# Substitutions in a nanobody against a LigA-related protein

The surface this nanobody covers is built from helices and neighboring loops, where aromatic side chains lie among acidic and other polar ones. It belongs to a DNA ligase LigA-related protein from Heyndrickxia sporothermodurans, and the sequence shown may be a single domain. All structures and binding effects described here are computed, and none has been measured.

Target: MKSPDEIKTLIKRRRRQLTVHSFGYYRLNDNIIDDHTFDKWSNELVQLQQEYPELAKQVELHEYFESFDGSTGFDLPTHLPWVADVWYKLKRYMKEEV

Starting nanobody: EVQLVESGGGLVQAGGSLRLSCAASGRVEALVNVGWFRQAPGKERTFVARIKWNLGDTYYADSVKGRFTISRDNAKNTVYLQMNSLKPEDTAIYYCAASHRFSSEDNYAYWGQGTQVTVSS

This is the structural model for those sequences.
């Protein structure tokens, strides 16, 4: 059984992952994860937020994800300054792992 | 909300060609997958081809590979299905479908009304 801190950490990770990869697809027409993984993370986040709504309220980006139903990543906050930085760092690491 | 309108269907002799169009309107910027499905008389609807809206990657059913080409006109929000070397077995109602989800295995949320293609011997 996961602790409240572990649950909040996972919610934070999924919110950030979905936002970063939505930036790549919708703003840059690019992708570094497969389609199945994105949709799987979307479904997992929706389930976590439904199961632990009080913990989800305590996690960053809540105002952007409280209405998130997993149907699309288009409306996620890809404009936030840190999103592009993280995406380019991930893209660089993927190239270096070759 | 996305609306899809197919056009370009008709009657054609075997060996001939047709080009189907699917005009998308509404909230098209959120689309991920757009594709064509077909339903022959008395059979279930089957996948024909799909294109990734922003990326442009294309995928085809084995039965049409090499004969059909799916493409997108970026300026017109329109997806085309170029059908060459048509066979009587290609006779069907052709449907355009679209989805906001990344996986093509999910149900498509938006469907056109279909356009009839009839290939005579």

Residues are numbered sequentially along each chain, not by an antibody scheme. Each step alters the binding loops (CDR1, CDR2 or CDR3) of the best design so far, called the template.

## Step 1: p.Phe102Leu

The substitution p.Phe102Leu is predicted to render the binder far less potent at binding the target. In the template, Phe102 of CDR3 nestles among the target's Tyr25, Tyr26, Asp35 and Phe38, while its backbone hydrogen-bonds to Asp39. Leucine yields no reliable model of the complex, perhaps because it is too small for this aromatic site. Phenylalanine stays.

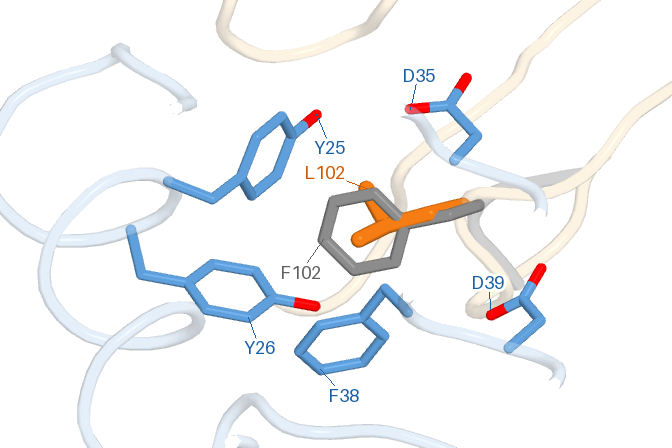
The p.Phe102Leu site, with the old side chain in gray, the new one in orange, and target Tyr25, Tyr26, Asp35, Phe38 and Asp39 in blue. Dashes in these pictures mark polar contacts in a single prediction; the discussion ignores those that don't recur across predictions.

## Step 2: p.Phe102Trp

After p.Phe102Trp, the binder is expected to hold the target more tightly than the template does. Tryptophan keeps most of phenylalanine's contacts, reaches the target's His21 and Asn31, and hydrogen-bonds to Tyr26. Its larger ring system, with an NH donor, probably outweighs the loss of packing between binder Asn54 and target Asn29. This variant becomes the template.

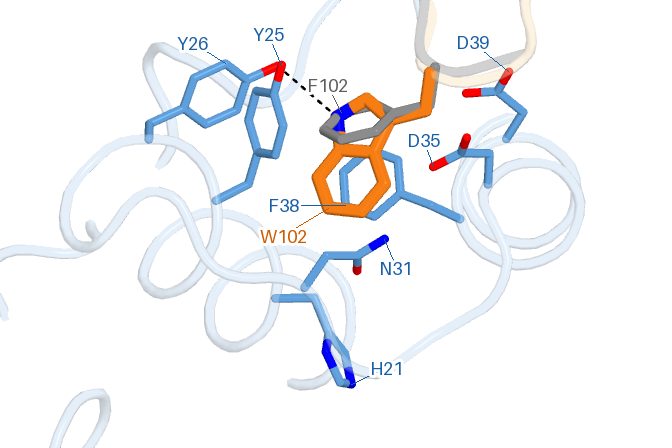
The p.Phe102Trp site among target His21, Tyr25, Tyr26, Asn31 and Phe38.

## Step 3: p.Val32Tyr and p.Leu55Trp

Assessed for binding, the variant with p.Val32Tyr and p.Leu55Trp is predicted to bind far less strongly than the template. Val32 of CDR1 ordinarily rests against target Tyr25 and Tyr26, and Leu55 of CDR2 against Tyr25 and Asn29. The variant cannot be placed with confidence. Crowding is plausible, although neither substitution can be singled out, and both are dropped.

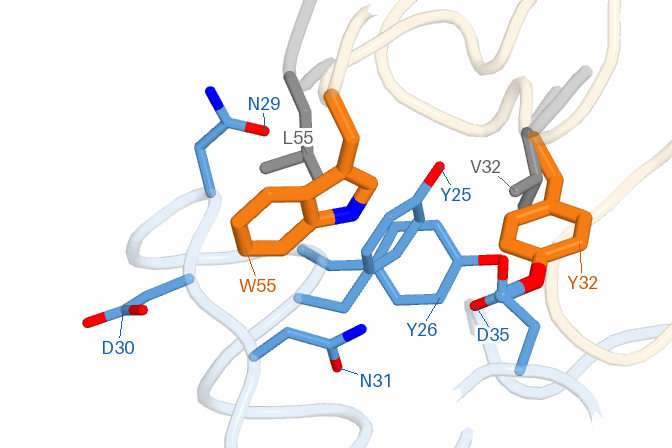
The p.Val32Tyr and p.Leu55Trp sites beside target Tyr25, Tyr26, Asn29 and Asp30.

## Step 4: p.Val32Tyr and p.Glu105Val

Together, p.Val32Tyr and p.Glu105Val are expected to leave the binder far less able to bind. No dependable complex emerges, and the template stands. Glu105 of CDR3 has no steady target contact to lose, so suspicion falls on the bulky tyrosine shared with step 3, though it is not tested alone.

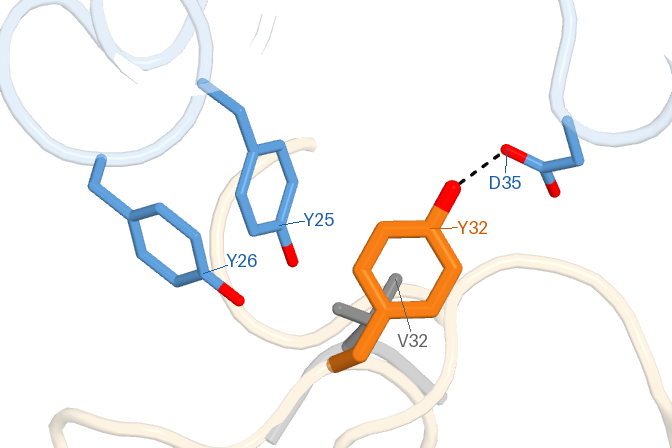
The p.Val32Tyr site beside target Tyr25, Tyr26 and Asp35.

## Step 5: p.Trp102Ile

In the prediction, p.Trp102Ile renders the binder far less potent. The template's tryptophan spans the target's His21, Tyr25 and Phe38, whereas the variant finds no convincing fit. Like leucine, isoleucine is hydrophobic but lacks a broad, flat face, which suggests that hydrophobicity alone is insufficient here. Trp102 is retained.

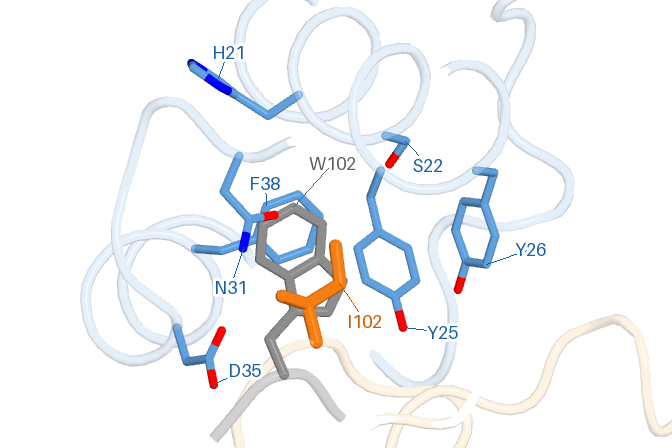
The p.Trp102Ile site among target His21, Tyr25, Tyr26 and Phe38.

## Step 6: p.Leu55Asp and p.Ser103Gln

After p.Leu55Asp and p.Ser103Gln, the predicted hold on the target is far looser. In the template, Leu55 lies against target Tyr25 and Asn29, and the backbone of Ser103 in CDR3 hydrogen-bonds to target Asp39. A new negative charge near target Asp30 could be unfavorable, but the variant's position is uncertain and the two effects are inseparable. Neither substitution is kept.

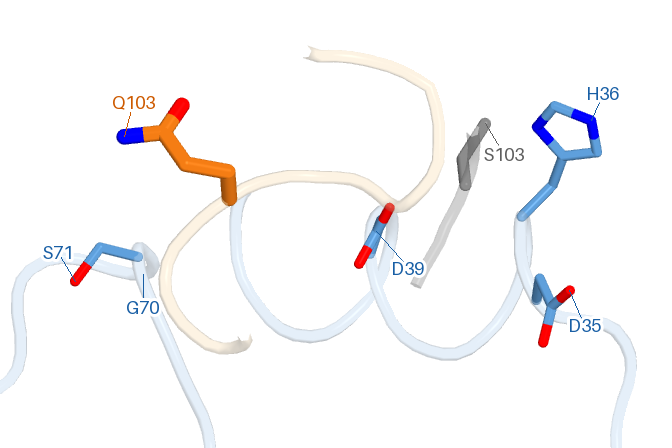
The p.Ser103Gln site, with the variant overlaid on the bound template, near target Asp35, His36 and Asp39.

## Step 7: p.His100Ala

When its binding is computed, the p.His100Ala variant binds about as strongly as the template. His100 of CDR3 leans on target Thr72, while alanine only grazes Tyr26, Ser71 and Thr72. The imidazole ring thus seems to offer little net benefit. With nothing gained, the template is unchanged.

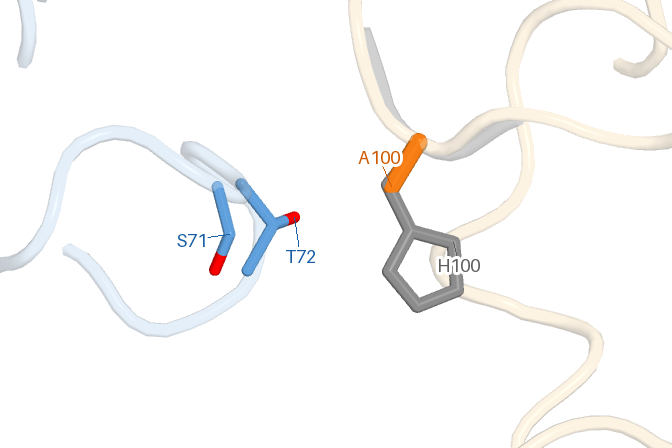
The p.His100Ala site beside target Ser71 and Thr72.

## Step 8: p.Asn54Met

The p.Asn54Met substitution is expected to leave the binder about as able to bind as before. Asn54 of CDR2 touches target Tyr25 and hydrogen-bonds to its backbone and to Asn29. Methionine contacts both residues without those bonds, so nonpolar contact may compensate for them. The template keeps asparagine.

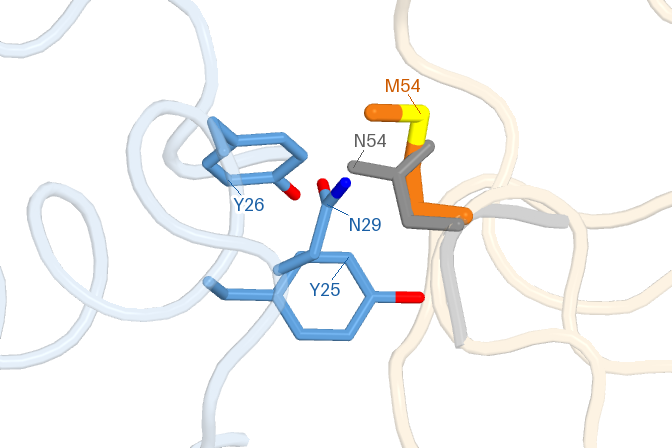
The p.Asn54Met site beside target Tyr25, Tyr26 and Asn29.

## Step 9: p.Ala30Asn

The substitution p.Ala30Asn renders the modelled binder far less potent. Ala30 of CDR1 sits against the ring of target Phe74, and with asparagine no trustworthy arrangement is found. A larger, polar amide is probably a poor match for this close, nonpolar contact. Alanine stays.

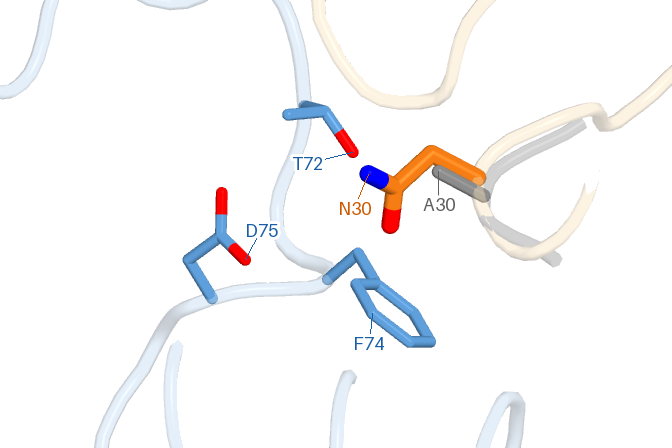
The p.Ala30Asn variant overlaid on the bound template, near target Thr72, Phe74 and Asp75.

## Step 10: p.Arg101Gly

After p.Arg101Gly, the binder is predicted to hold the target far more loosely. Arg101 of CDR3 forms a salt bridge with target Asp39 and hydrogen-bonds to Asn43 and the backbone of Gly70. Glycine has no side chain for these tasks and may also make the loop more flexible. It gives no reliable complex and is set aside.

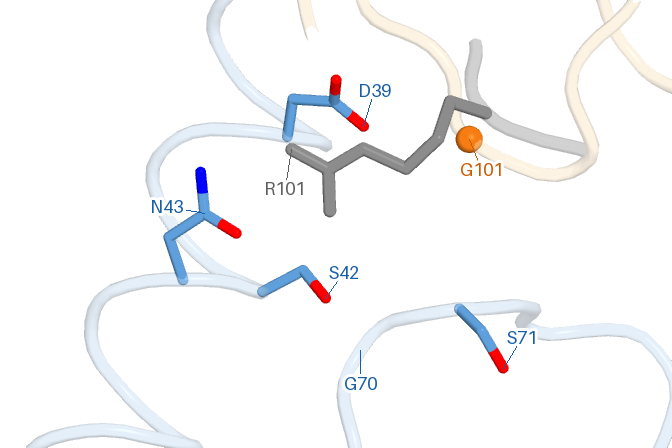
The p.Arg101Gly site beside target Asp39, Asn43, Gly70 and Ser71.

## Step 11: p.Leu31Ala

Assessed against the target, the p.Leu31Ala variant is predicted to bind about as strongly as the template. Either residue at this CDR1 position merely brushes target Tyr25, which may explain the tolerance. Binder Lys52 gains contact with Tyr25 to no evident advantage, and Leu31 is kept.

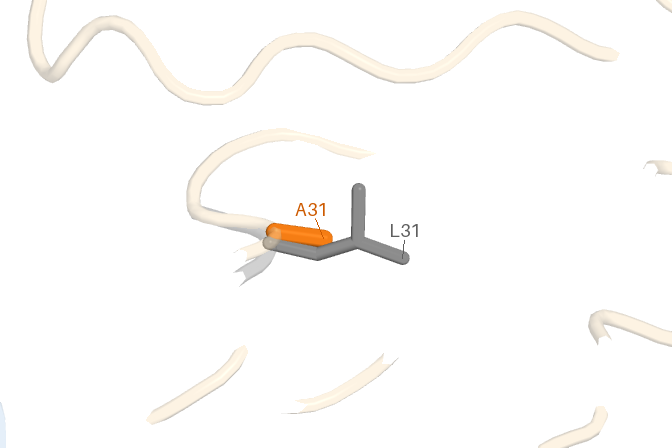
The p.Leu31Ala site, with no target residue near enough to be drawn.

## Step 12: p.Trp102Tyr

The p.Trp102Tyr substitution is expected to leave the binder far less able to bind. Tyrosine still meets target Tyr25, Asp35, Phe38 and Asp39, but loses His21, Asn31 and the hydrogen bond to Tyr26. New backbone hydrogen bonds from binder Ala30 and Leu31 to the target's two tyrosines apparently cannot compensate. The site seems to prefer the indole's particular shape, and Trp102 stays.

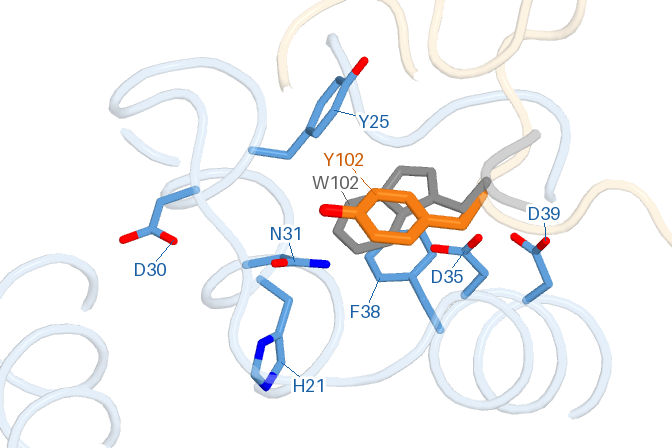
The p.Trp102Tyr site among target His21, Tyr25, Asn31, Asp35 and Phe38.

## Step 13: p.Asn54Asp and p.Arg101Gly

Combined, p.Asn54Asp and p.Arg101Gly are predicted to render the binder far less potent. The pair puts a charge near target Tyr25 and Asn29 and removes the salt bridge to Asp39, leaving no credible bound model. Glycine alone is similarly damaging in step 10, so the aspartate's effect is unknown. Both are discarded.

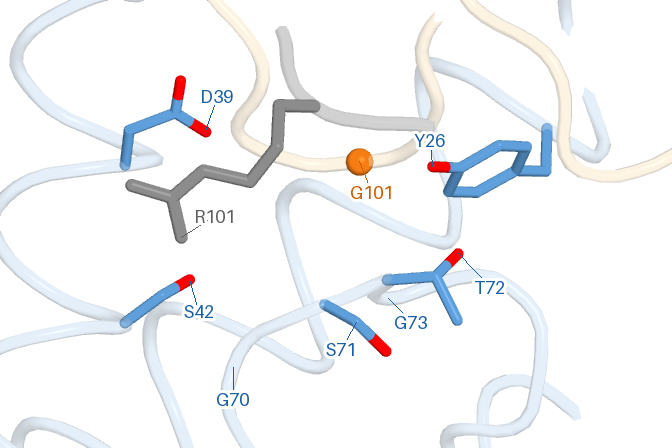
The p.Arg101Gly site, with the variant overlaid on the bound template, near target Asp39, Ser42, Gly70 and Ser71.

## Step 14: p.Val32Ile

After p.Val32Ile, the modelled binder holds the target more loosely than the template does. Valine contacts target Tyr25 and Tyr26, but isoleucine contacts only Tyr25. Target Tyr26 also loses its hydrogen bond to binder Trp102 and gains one to the backbone of Ala30. One extra carbon seems enough to disturb the neighboring fit, and valine is retained.

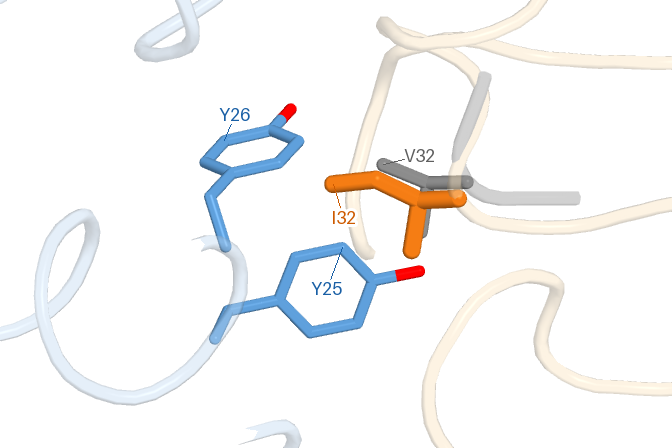
The p.Val32Ile site beside target Tyr25 and Tyr26.

## Step 15: p.Asn54His and p.His100Leu

When binding is computed for p.Asn54His with p.His100Leu, the variant binds more strongly than the template. His54 keeps the contact with target Tyr25 and the hydrogen bond to Asn29, but not the bond to Tyr25's backbone. Leu100 rests on target Thr72, as the histidine it replaces does. These contacts do not explain the gain, and neither substitution can be credited alone. Both enter the template.

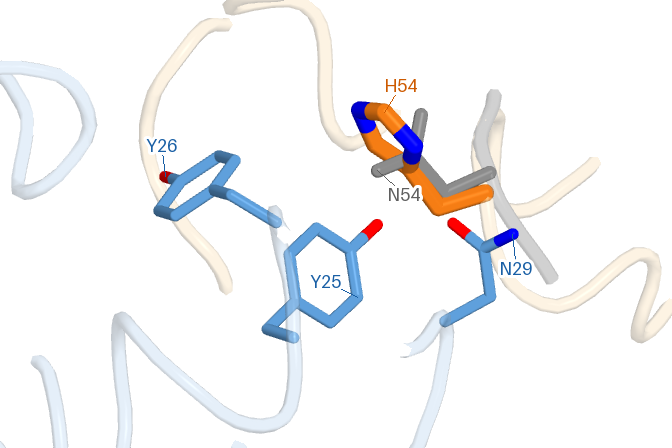
The p.Asn54His site beside target Tyr25, Tyr26 and Asn29.

## Step 16: p.Lys52Val and p.Arg101Thr

The pair p.Lys52Val and p.Arg101Thr is expected to leave the binder far less able to bind. In the template, Lys52 of CDR2 and Arg101 form salt bridges with target Asp35 and Asp39, respectively. The variant has no well-defined placement, plausibly because two positive charges facing an acidic helix are gone. The template stands.

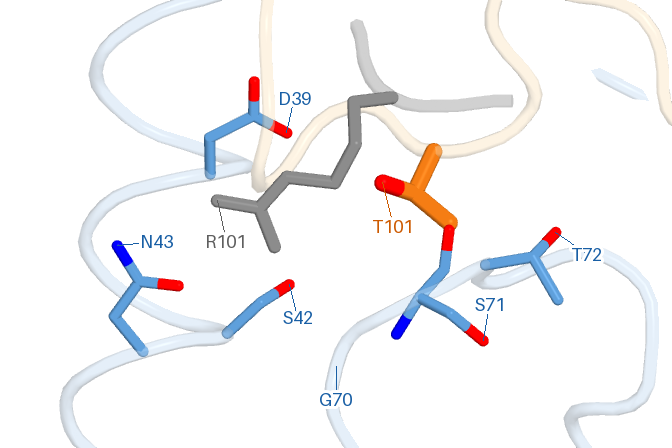
The p.Arg101Thr site, with the variant overlaid on the bound template, near target Asp39, Asn43 and Gly70.

## Step 17: p.Arg101Thr

On its own, p.Arg101Thr is predicted to render the binder far less potent. Short and neutral, threonine presumably cannot link target Asp39, Asn43 and Gly70 as arginine does, and the complex is again unresolved. This loss could account for step 16, leaving the importance of binder Lys52 open. Arg101 stays.

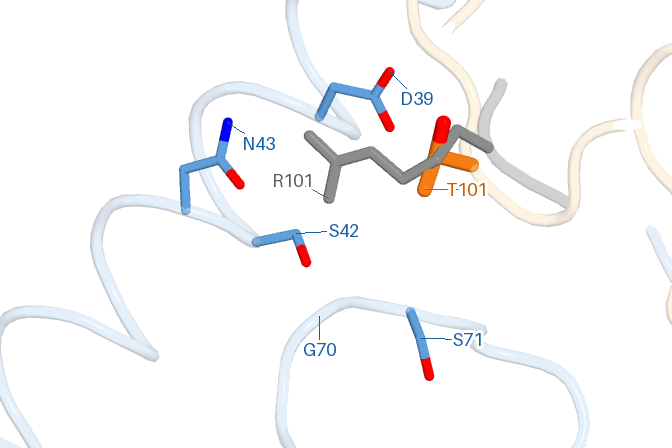
The p.Arg101Thr site beside target Asp39, Asn43, Gly70 and Ser71.

## Step 18: p.Asn33Tyr

After p.Asn33Tyr, the binder is expected to hold the target more loosely. Asn33 of CDR1 makes no lasting contact, whereas tyrosine touches and hydrogen-bonds to target Asp35. Nearby residues also gain contacts with target Tyr25, but binder Val32, Arg101 and Trp102 lose packing against Tyr26, Asp39 and His21, respectively. The losses appear to outweigh the gains, and asparagine is kept.

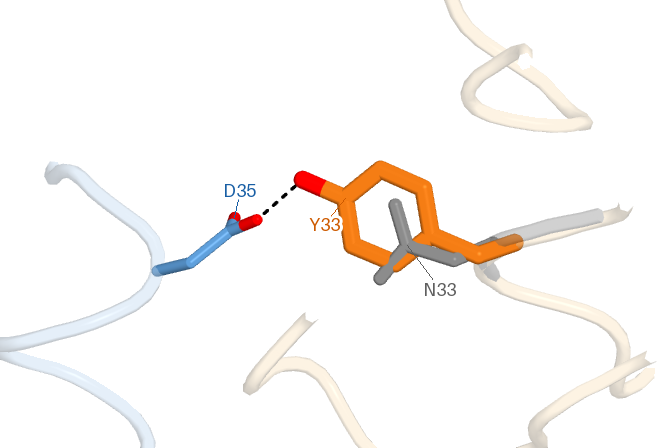
The p.Asn33Tyr site beside target Asp35.

## Step 19: p.Arg101Thr and p.Trp102Phe

Assessed for binding, the variant with p.Arg101Thr and p.Trp102Phe is predicted to bind far less strongly than the template. Thr101 retains only the contact with target Ser71, while Phe102 gives up target His21, Asn31, Ile33 and the hydrogen bond to Tyr26. Steps 2 and 17 suggest that both substitutions contribute, and neither is adopted.

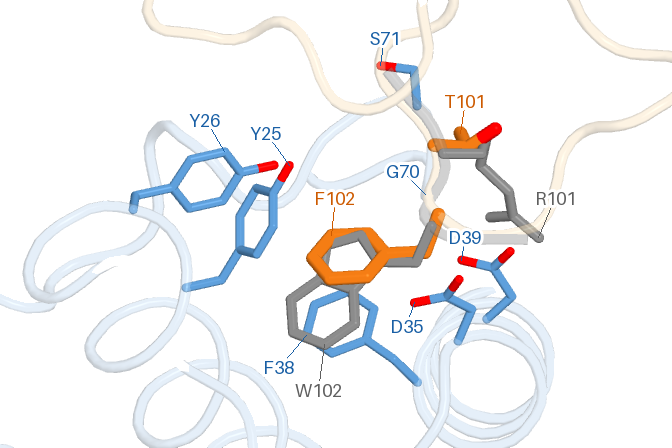
The p.Arg101Thr and p.Trp102Phe sites among target Tyr25, Phe38, Asp39 and Ser71.

## The design with p.Asn54His, p.His100Leu and p.Trp102 in place of Phe102

The best design overall comes from step 15 and carries p.Asn54His, p.His100Leu and p.Phe102Trp. It is predicted to bind far better than the starting nanobody, and its interface is modelled with moderate confidence.

Final nanobody: EVQLVESGGGLVQAGGSLRLSCAASGRVEALVNVGWFRQAPGKERTFVARIKWHLGDTYYADSVKGRFTISRDNAKNTVYLQMNSLKPEDTAIYYCAASLRWSSEDNYAYWGQGTQVTVSS

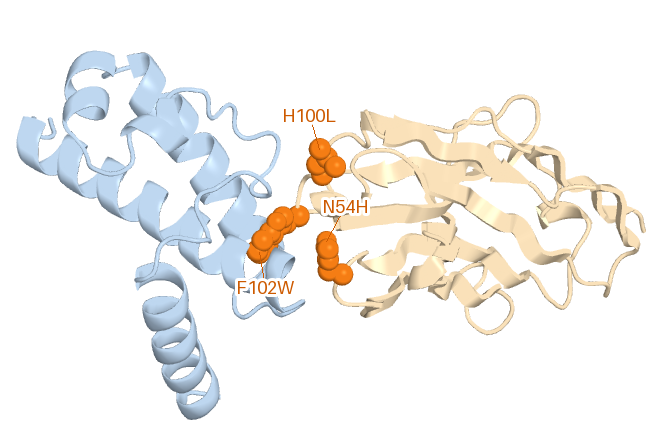
The whole final complex, with the target in pale blue, the binder in pale orange, and the side chains that differ from the start as orange spheres.

The predictions favor a binder anchored by two adjacent CDR3 residues. Position 101 calls for arginine, whose length and charge suit target Asp39, Asn43 and Gly70. Position 102 calls for tryptophan, which fills the site around target His21, Tyr25 and Phe38 and hydrogen-bonds to Tyr26.

Around these anchors, the predictions favor small nonpolar side chains in CDR1, with Ala30 against target Phe74 and Val32 against Tyr25 and Tyr26. Binder positions 31, 54 and 100 are more tolerant, with His54 and Leu100 favored as a pair. Salt bridges from binder Arg27 and Lys52 to target Asp75 and Asp35 persist, though neither is tested alone. The changes to avoid are replacing either anchor, enlarging residues 30 or 32, and adding a bulky side chain, as at position 33, that gains contacts at the anchors' expense.